Interviewer: The target is the GIY-YIG nuclease superfamily protein from Kingella negevensis, possibly one domain of it.
Its sequence: MWSVYLILCDDETLYCGITNNAPMRLIAHQSGKGARYTRMRGVKQMREIVSQLANRSEASKWEWTIKQMTRQEKWAFWESGVVAHTETPNK
The binder is a nanobody, and its starting sequence is: QVQLQESGGGLVQAGGSLRLSCAASGSTDSIVSTGWYRQAPGKEREFVAGINNYGELNYADSVKGRFTISRDNDTVYLQMNSLKPEDTAVYYCAAPVLPPPGRPGKAVYWGQGTQVTVSS

Co-folded model of the target and the binder:
Amino acid sequence: MWSVYLILCDDETLYCGITNNAPMRLIAHQSGKGARYTRMRGVKQMREIVSQLANRSEASKWEWTIKQMTRQEKWAFWESGVVAHTETPNK
Amino acid sequence: QVQLQESGGGLVQAGGSLRLSCAASGSTDSIVSTGWYRQAPGKEREFVAGINNYGELNYADSVKGRFTISRDNDTVYLQMNSLKPEDTAVYYCAAPVLPPPGRPGKAVYWGQGTQVTVSS
Repeated sequence: MWSVYLILCDDETLYCGITNNAPMRLIAHQSGKGARYTRMRGVKQMREIVSQLANRSEASKWEWTIKQMTRQEKWAFWESGVVAHTETPNK
Repeated sequence: QVQLQESGGGLVQAGGSLRLSCAASGSTDSIVSTGWYRQAPGKEREFVAGINNYGELNYADSVKGRFTISRDNDTVYLQMNSLKPEDTAVYYCAAPVLPPPGRPGKAVYWGQGTQVTVSS
């Protein structure tokens, strides 16, 4: 299952990415092996915001959509504390 | 399309209480959470409290223990107790909405705001 996540960076910016293994992806970001953006800005916390996506293609569509959001819009999703579930198996 | 309307603001003495309401209408099934933000003169808008579709709550540290957020259908409430002059601000409700994947779209709807003034 794939998910879309936000990372809160040390400079209070939000980075958007996708993963099928959020714990390992967080470790990669924390060790500077996740992305240049997060390596340069530091990692405070990661939150998944959309989950239970069937494949990488669907996650990439969501990633694109979320990357189009303004900083204020990304912060509203960050503060919601919710993981939106879009997959209903076999339905 | 979602419309949000705040109510319940006003003038209150320090130590007093107010209850804000945020009524949502339109395509409310697409709302993933509802939150309250506030903006004092000369400051940036800051998060106050939020409630998501699963009933999970989130509060800013500055209001924990004094403010309570709740929801009844499409109306979200903010009970504000033990108010301080520092709570004086315009309070806005906001509703994140996931736009269709792979396309641009409006992601957050905001109300027009309601003034809360706490006198010393």
Structures and outcomes alike are computed, not measured: every effect on binding is judged from how a structure prediction model scores the interface. Numbering runs sequentially along each chain. The first design carries L57T, in the binder's CDR2. How does it fare?

Designer: The mutation is computed to be unfavorable, so the starting design stays the current lead. L57 has no steady contact with the target, and the model can't place T57 with confidence. The contacts therefore don't explain the drop.

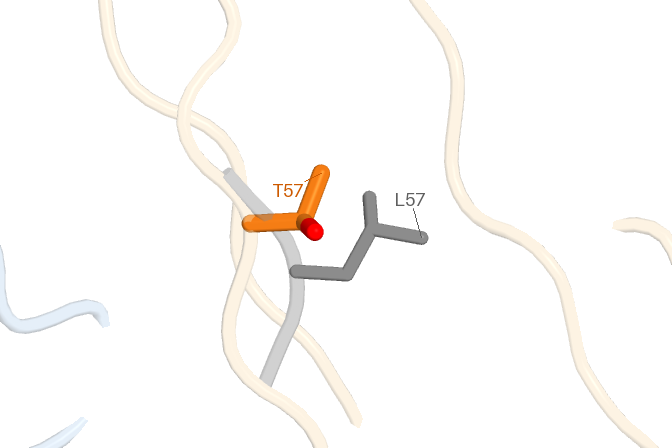
Close-up of L57T, with the old side chain gray and the new one orange; target residues would be blue, but none is close enough to be drawn. In every panel, a dashed line is a polar contact in that particular model; only those that persist from model to model count as bonds in the text.

Interviewer: The next design changes two neighbors in CDR3, L98G and P99A. What happens?

Designer: The predicted effect is strongly negative, and the pair is dropped. In the current lead, L98 sits against the target's V50, W62 and F77, while P99 touches T65 and M69. Neither replacement is placed reliably. Glycine has no side chain to fill a greasy pocket, which may be part of the trouble, but the two mutations can't be separated.

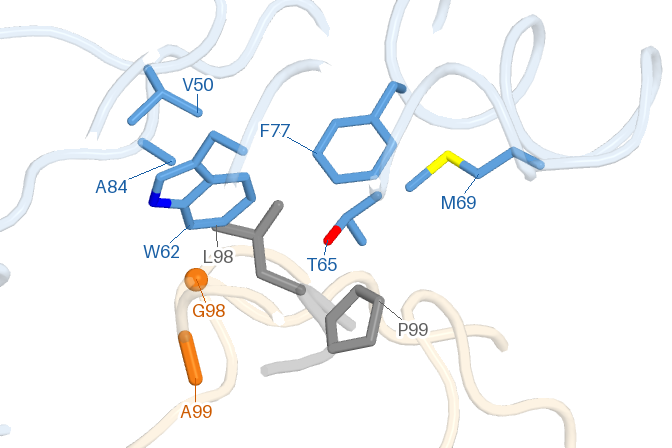
Close-up of L98G and P99A near the target's V50, W62, T65, M69, F77 and A84.

Interviewer: Now N58H in CDR2 together with P96S in CDR3.

Designer: This pair is predicted to be tolerated, with an outcome about level with the current lead, which stays in place. N58 hydrogen-bonds to the target's E79, including its backbone. H58 instead bonds to the backbone of S80 and rests on G81. P96 touches A76 and F77, whereas S96 keeps only F77. Y54 also loses its contact with V82. Perhaps the new polar contacts offset the losses.

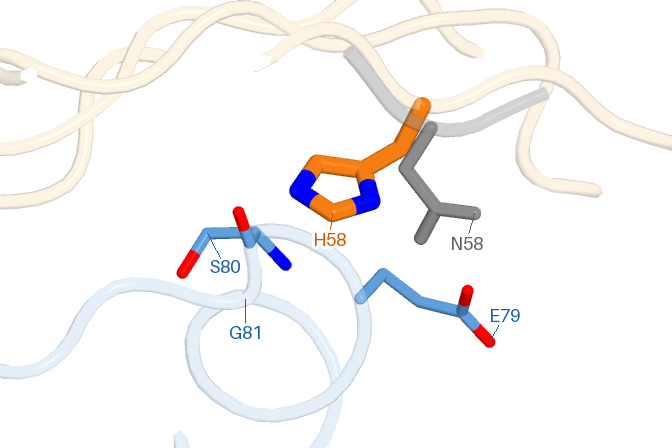
Close-up of N58H near the target's E79, S80 and G81.

Interviewer: Y54D in CDR2 and L98M in CDR3 come next. Does the interface hold?

Designer: No, the modelled interface deteriorates, and neither mutation is kept. Y54 lies against the target's V82 and L98 against V50, W62 and F77; the model gives no dependable position for either new side chain. Aspartate brings a charge to a spot beside a nonpolar valine, a plausible cost, though methionine's share is unknown.

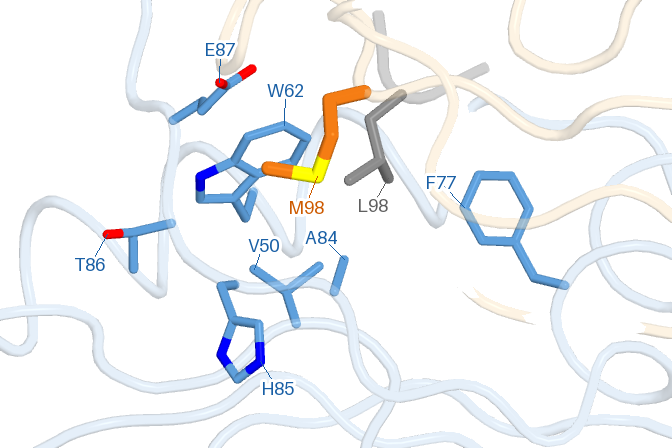
Close-up of L98M near the target's V50, W62, F77, A84, H85, T86 and E87.

Interviewer: P96D tests a single position in CDR3. What is its effect?

Designer: It is predicted to be severely damaging, so P96 remains. The proline rests on the target's A76 and F77, both nonpolar, and the aspartate has no trustworthy placement there. A negative charge facing that greasy surface is the likely problem.

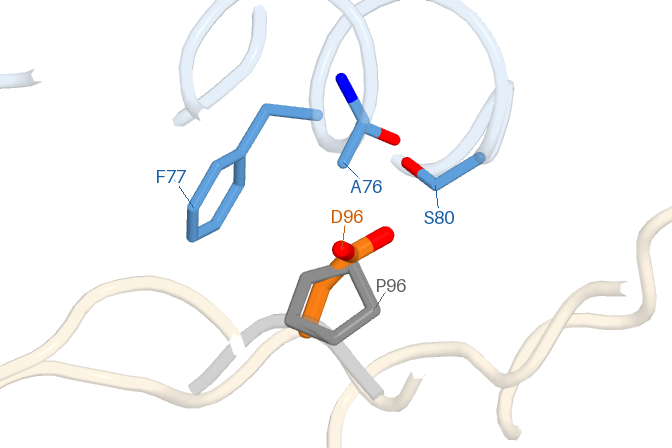
Close-up of P96D, laid onto the earlier design's pose, near the target's A76, F77 and S80.

Interviewer: And P96L, at the same position?

Designer: P96L is computed to be favorable and becomes part of the current lead. L96 keeps the contacts with the target's A76 and F77, and its larger nonpolar side chain probably suits them. Elsewhere, Y54 swaps V82 for P89, S33 lets go of S80, and N58 loses its hydrogen bond to E79. The gain therefore comes despite some lost contacts.

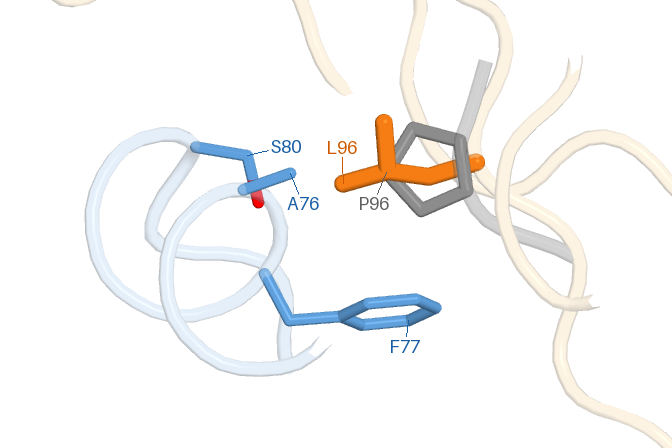
Close-up of P96L near the target's A76, F77 and S80.

Interviewer: With L96 in place, the next design pairs L98I with P101K, both in CDR3.

Designer: The predicted effect is strongly negative, and the current lead is unchanged. L98 has its contacts with the target's V50, W62 and F77, and P101 touches K61 and W62. Neither new residue is confidently placed. Putting a lysine near the target's K61 sets two positive charges close together, which may hurt; the part played by L98I can't be isolated.

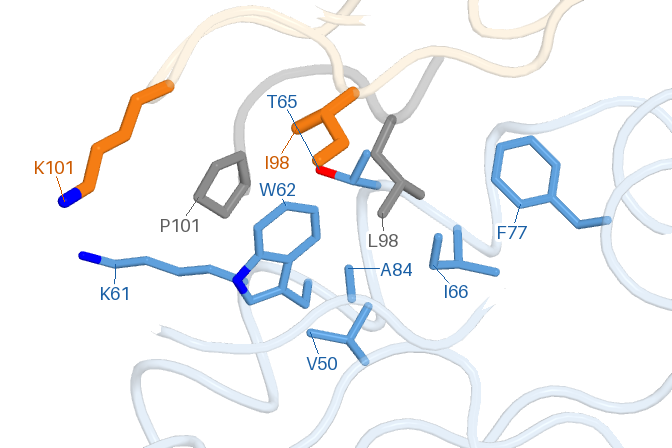
Close-up of L98I and P101K, laid onto the earlier design's pose, near the target's V50, K61, W62, T65, I66, F77 and A84.

Interviewer: What about L96D with K106H, again in CDR3?

Designer: Together they are predicted to be highly damaging, and both are discarded. L96 covers the target's A76 and F77, while K106 only grazes E73. The model is unsure where either replacement goes. As with P96D, a charge against nonpolar residues is a reasonable suspect, but K106H may contribute.

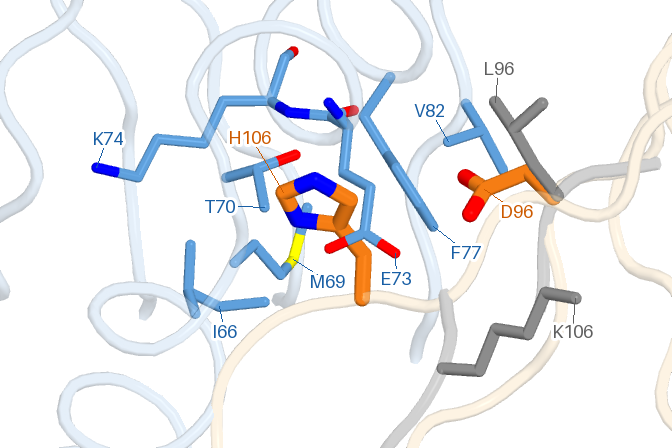
Close-up of K106H and L96D, laid onto the earlier design's pose, near the target's I66, M69, T70, E73, K74, F77 and V82.

Interviewer: Next, S33Q in CDR1 and L96I in CDR3.

Designer: The modelled interface deteriorates, so S33 and L96 stay. On paper the contacts look rich: Q33 keeps V82 and adds hydrogen bonds to the target's S80 and to the backbone of V82, I96 still meets A76 and F77, and N53 bonds to the backbone of H85. Against that, Y54 leaves P89, and the backbones of P100 and R103 lose their hydrogen bonds to T65. Those losses may outweigh the gains, but this design can't say which mutation is responsible.

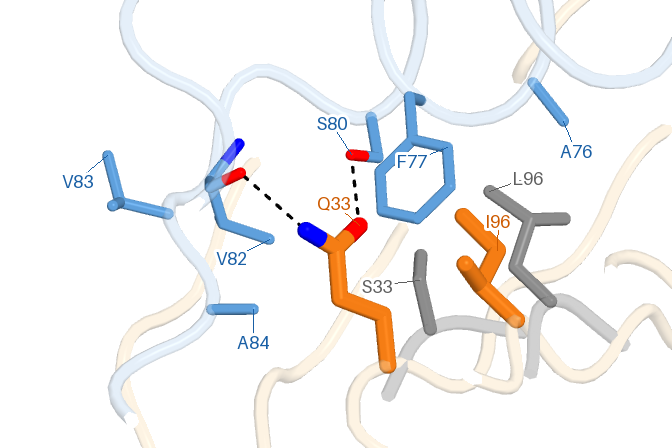
Close-up of S33Q and L96I near the target's A76, F77, S80, V82, V83 and A84.

Interviewer: Then L98G returns, this time with V108N, also in CDR3.

Designer: The pair is computed to be very unfavorable and goes no further. L98 fills the space by the target's V50, W62 and F77, and V108 leans on E73. Both replacements lack a reliable position. Losing the leucine side chain is again a likely cost, though V108N changes at the same time.

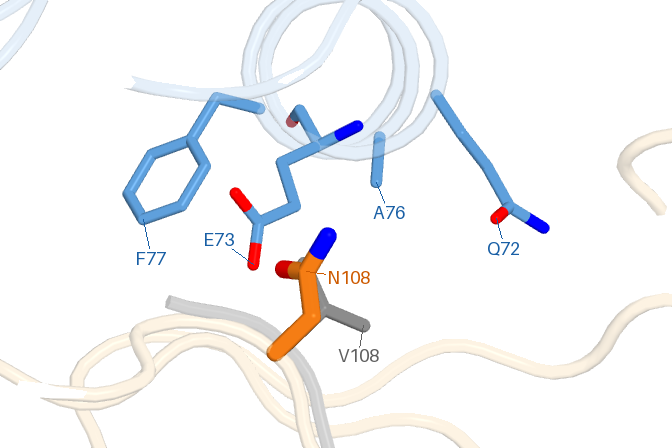
Close-up of V108N, laid onto the earlier design's pose, near the target's Q72, E73, A76 and F77.

Interviewer: P99N and R103S alter two more CDR3 residues. How do they do?

Designer: They are predicted to be advantageous together, and both join the current lead. The contacts don't explain why. P99 rests on the target's T65, while N99 only brushes W62 and T65. The backbone hydrogen bond from R103 to T65 disappears, as do those from P100 to T65 and from G102 to K61 and T65.

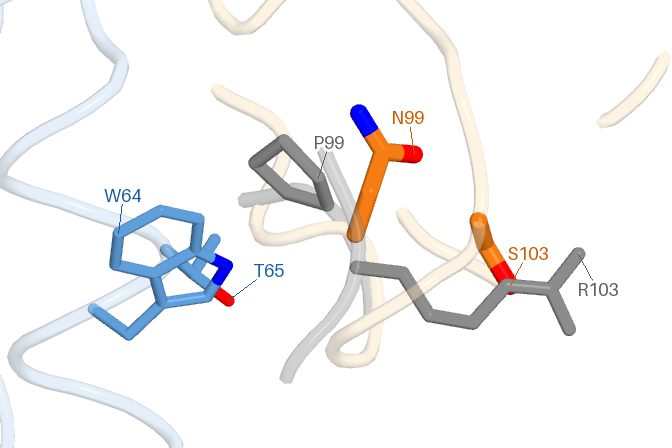
Close-up of P99N and R103S near the target's W64 and T65.

Interviewer: On that version, S33I in CDR1 is combined with P101S in CDR3.

Designer: The modelled interface improves, and both mutations are carried forward. S33 touches the target's V82; I33 reaches A84 as well, a sensible match of nonpolar surfaces. P101 sits against K61, whereas S101 makes only a faint contact with T65. N52 gains V82, and N58 now bonds to the backbone of S80 and touches G81, while V108 loses F77. Credit belongs to the pair, since neither is tested alone.

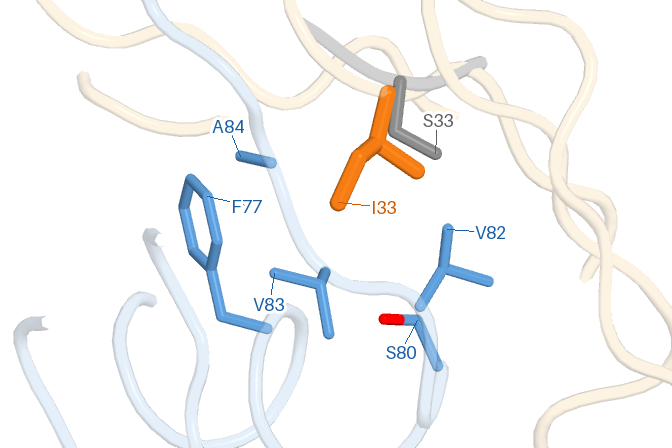
Close-up of S33I near the target's F77, S80, V82, V83 and A84.

Interviewer: What if position 96 goes back to proline, as L96P?

Designer: That is predicted to be severely damaging, so L96 stays. The leucine holds the target's A76 and F77, and the model can't settle on a pose for P96. Proline is smaller and more rigid, which probably serves this version of the loop poorly.

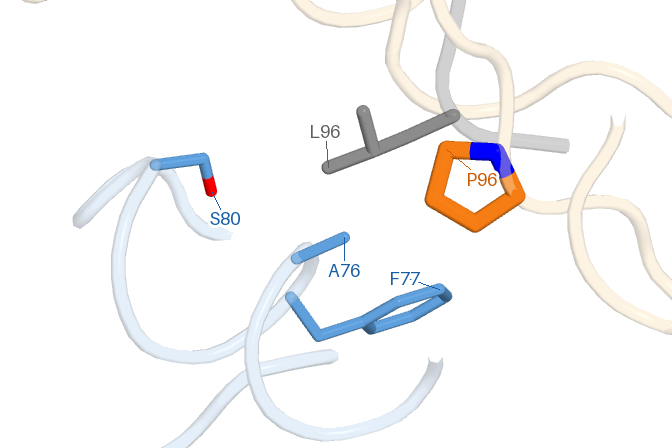
Close-up of L96P near the target's A76, F77 and S80.

Interviewer: And L96I, now on its own?

Designer: The predicted effect is strongly negative, and the leucine is kept. I96 holds on to the target's F77 but loses A76, and V32 also drops F77. New hydrogen bonds, from N53 to the backbone of H85 and from the backbone of V108 to E73, don't make up for it. Isoleucine is just as greasy, so side-chain shape seems to matter here.

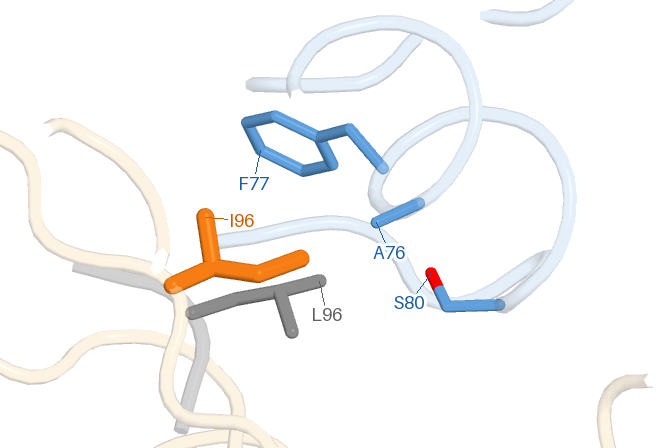
Close-up of L96I near the target's A76, F77 and S80.

Interviewer: N99P with P100Y revisits the middle of CDR3.

Designer: Both are computed to be unfavorable as a pair, and the current lead stands. P99 regains a contact with the target's T65, and Y100 grazes W62 and T65 where P100 only grazes W62. Contact is slightly greater yet the prediction is worse, so the contacts leave this unexplained.

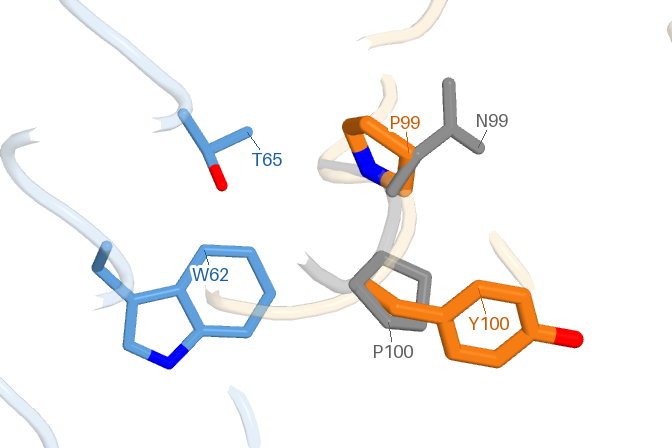
Close-up of N99P and P100Y near the target's W62 and T65.

Interviewer: Finally for CDR2, N52Y and Y54K together.

Designer: They are predicted to be very damaging, and neither is adopted. N52 touches the target's V82 and hydrogen-bonds to the backbone of V83. Y54 lies on H85 and P89 and bonds to the backbone of E87. Neither new side chain has a credible placement. Lysine gives up tyrosine's aromatic ring, a possible loss beside H85 and P89, but N52Y may matter equally.

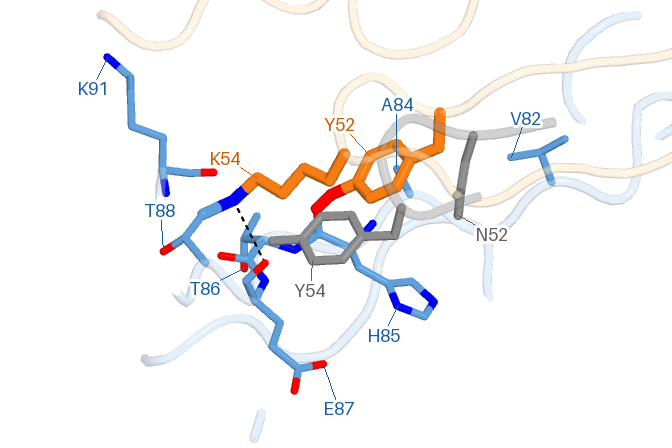
Close-up of Y54K and N52Y near the target's V82, A84, H85, T86, E87, T88 and K91.

Interviewer: So which design comes out on top?

Designer: The best is the one carrying S33I, P96L, P99N, P101S and R103S, and its predicted gain over the start is large.
The final sequence: QVQLQESGGGLVQAGGSLRLSCAASGSTDSIVITGWYRQAPGKEREFVAGINNYGELNYADSVKGRFTISRDNDTVYLQMNSLKPEDTAVYYCAALVLNPSGSPGKAVYWGQGTQVTVSS

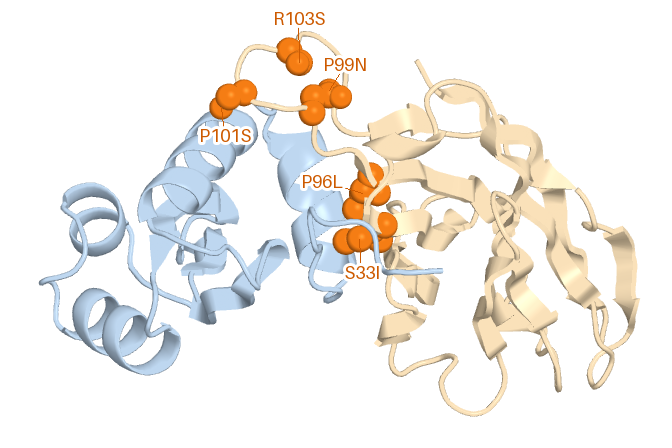
The whole final complex, with the target pale blue, the binder pale orange and the side chains that differ from the start shown as orange spheres.

Interviewer: What does this target want from a binder?

Designer: The predictions favor a nonpolar core in CDR3. Position 96 gives the clearest lesson: leucine suits the target's A76 and F77, isoleucine and proline do worse in its place, and aspartate is best avoided. L98, set among V50, W62 and F77, is worth keeping, since every design that changes it is predicted to do worse, though always alongside another mutation.

In CDR1, the predictions favor a nonpolar residue at 33, facing V82 and A84, with the caveat that S33I arrives with P101S. In CDR2, they favor keeping N52 and Y54, which combine packing with hydrogen bonds to the target's loop backbone around V83 and E87. N58 hydrogen-bonds to the backbone of S80, and histidine looks tolerable there, at least alongside P96S.

At 99, 101 and 103, the small polar residues N, S and S are favored as parts of pairs, for reasons the contacts don't reveal. What to avoid is a charge against the nonpolar patch, and trusting contact counts alone: some designs gain contacts and are still predicted to be worse.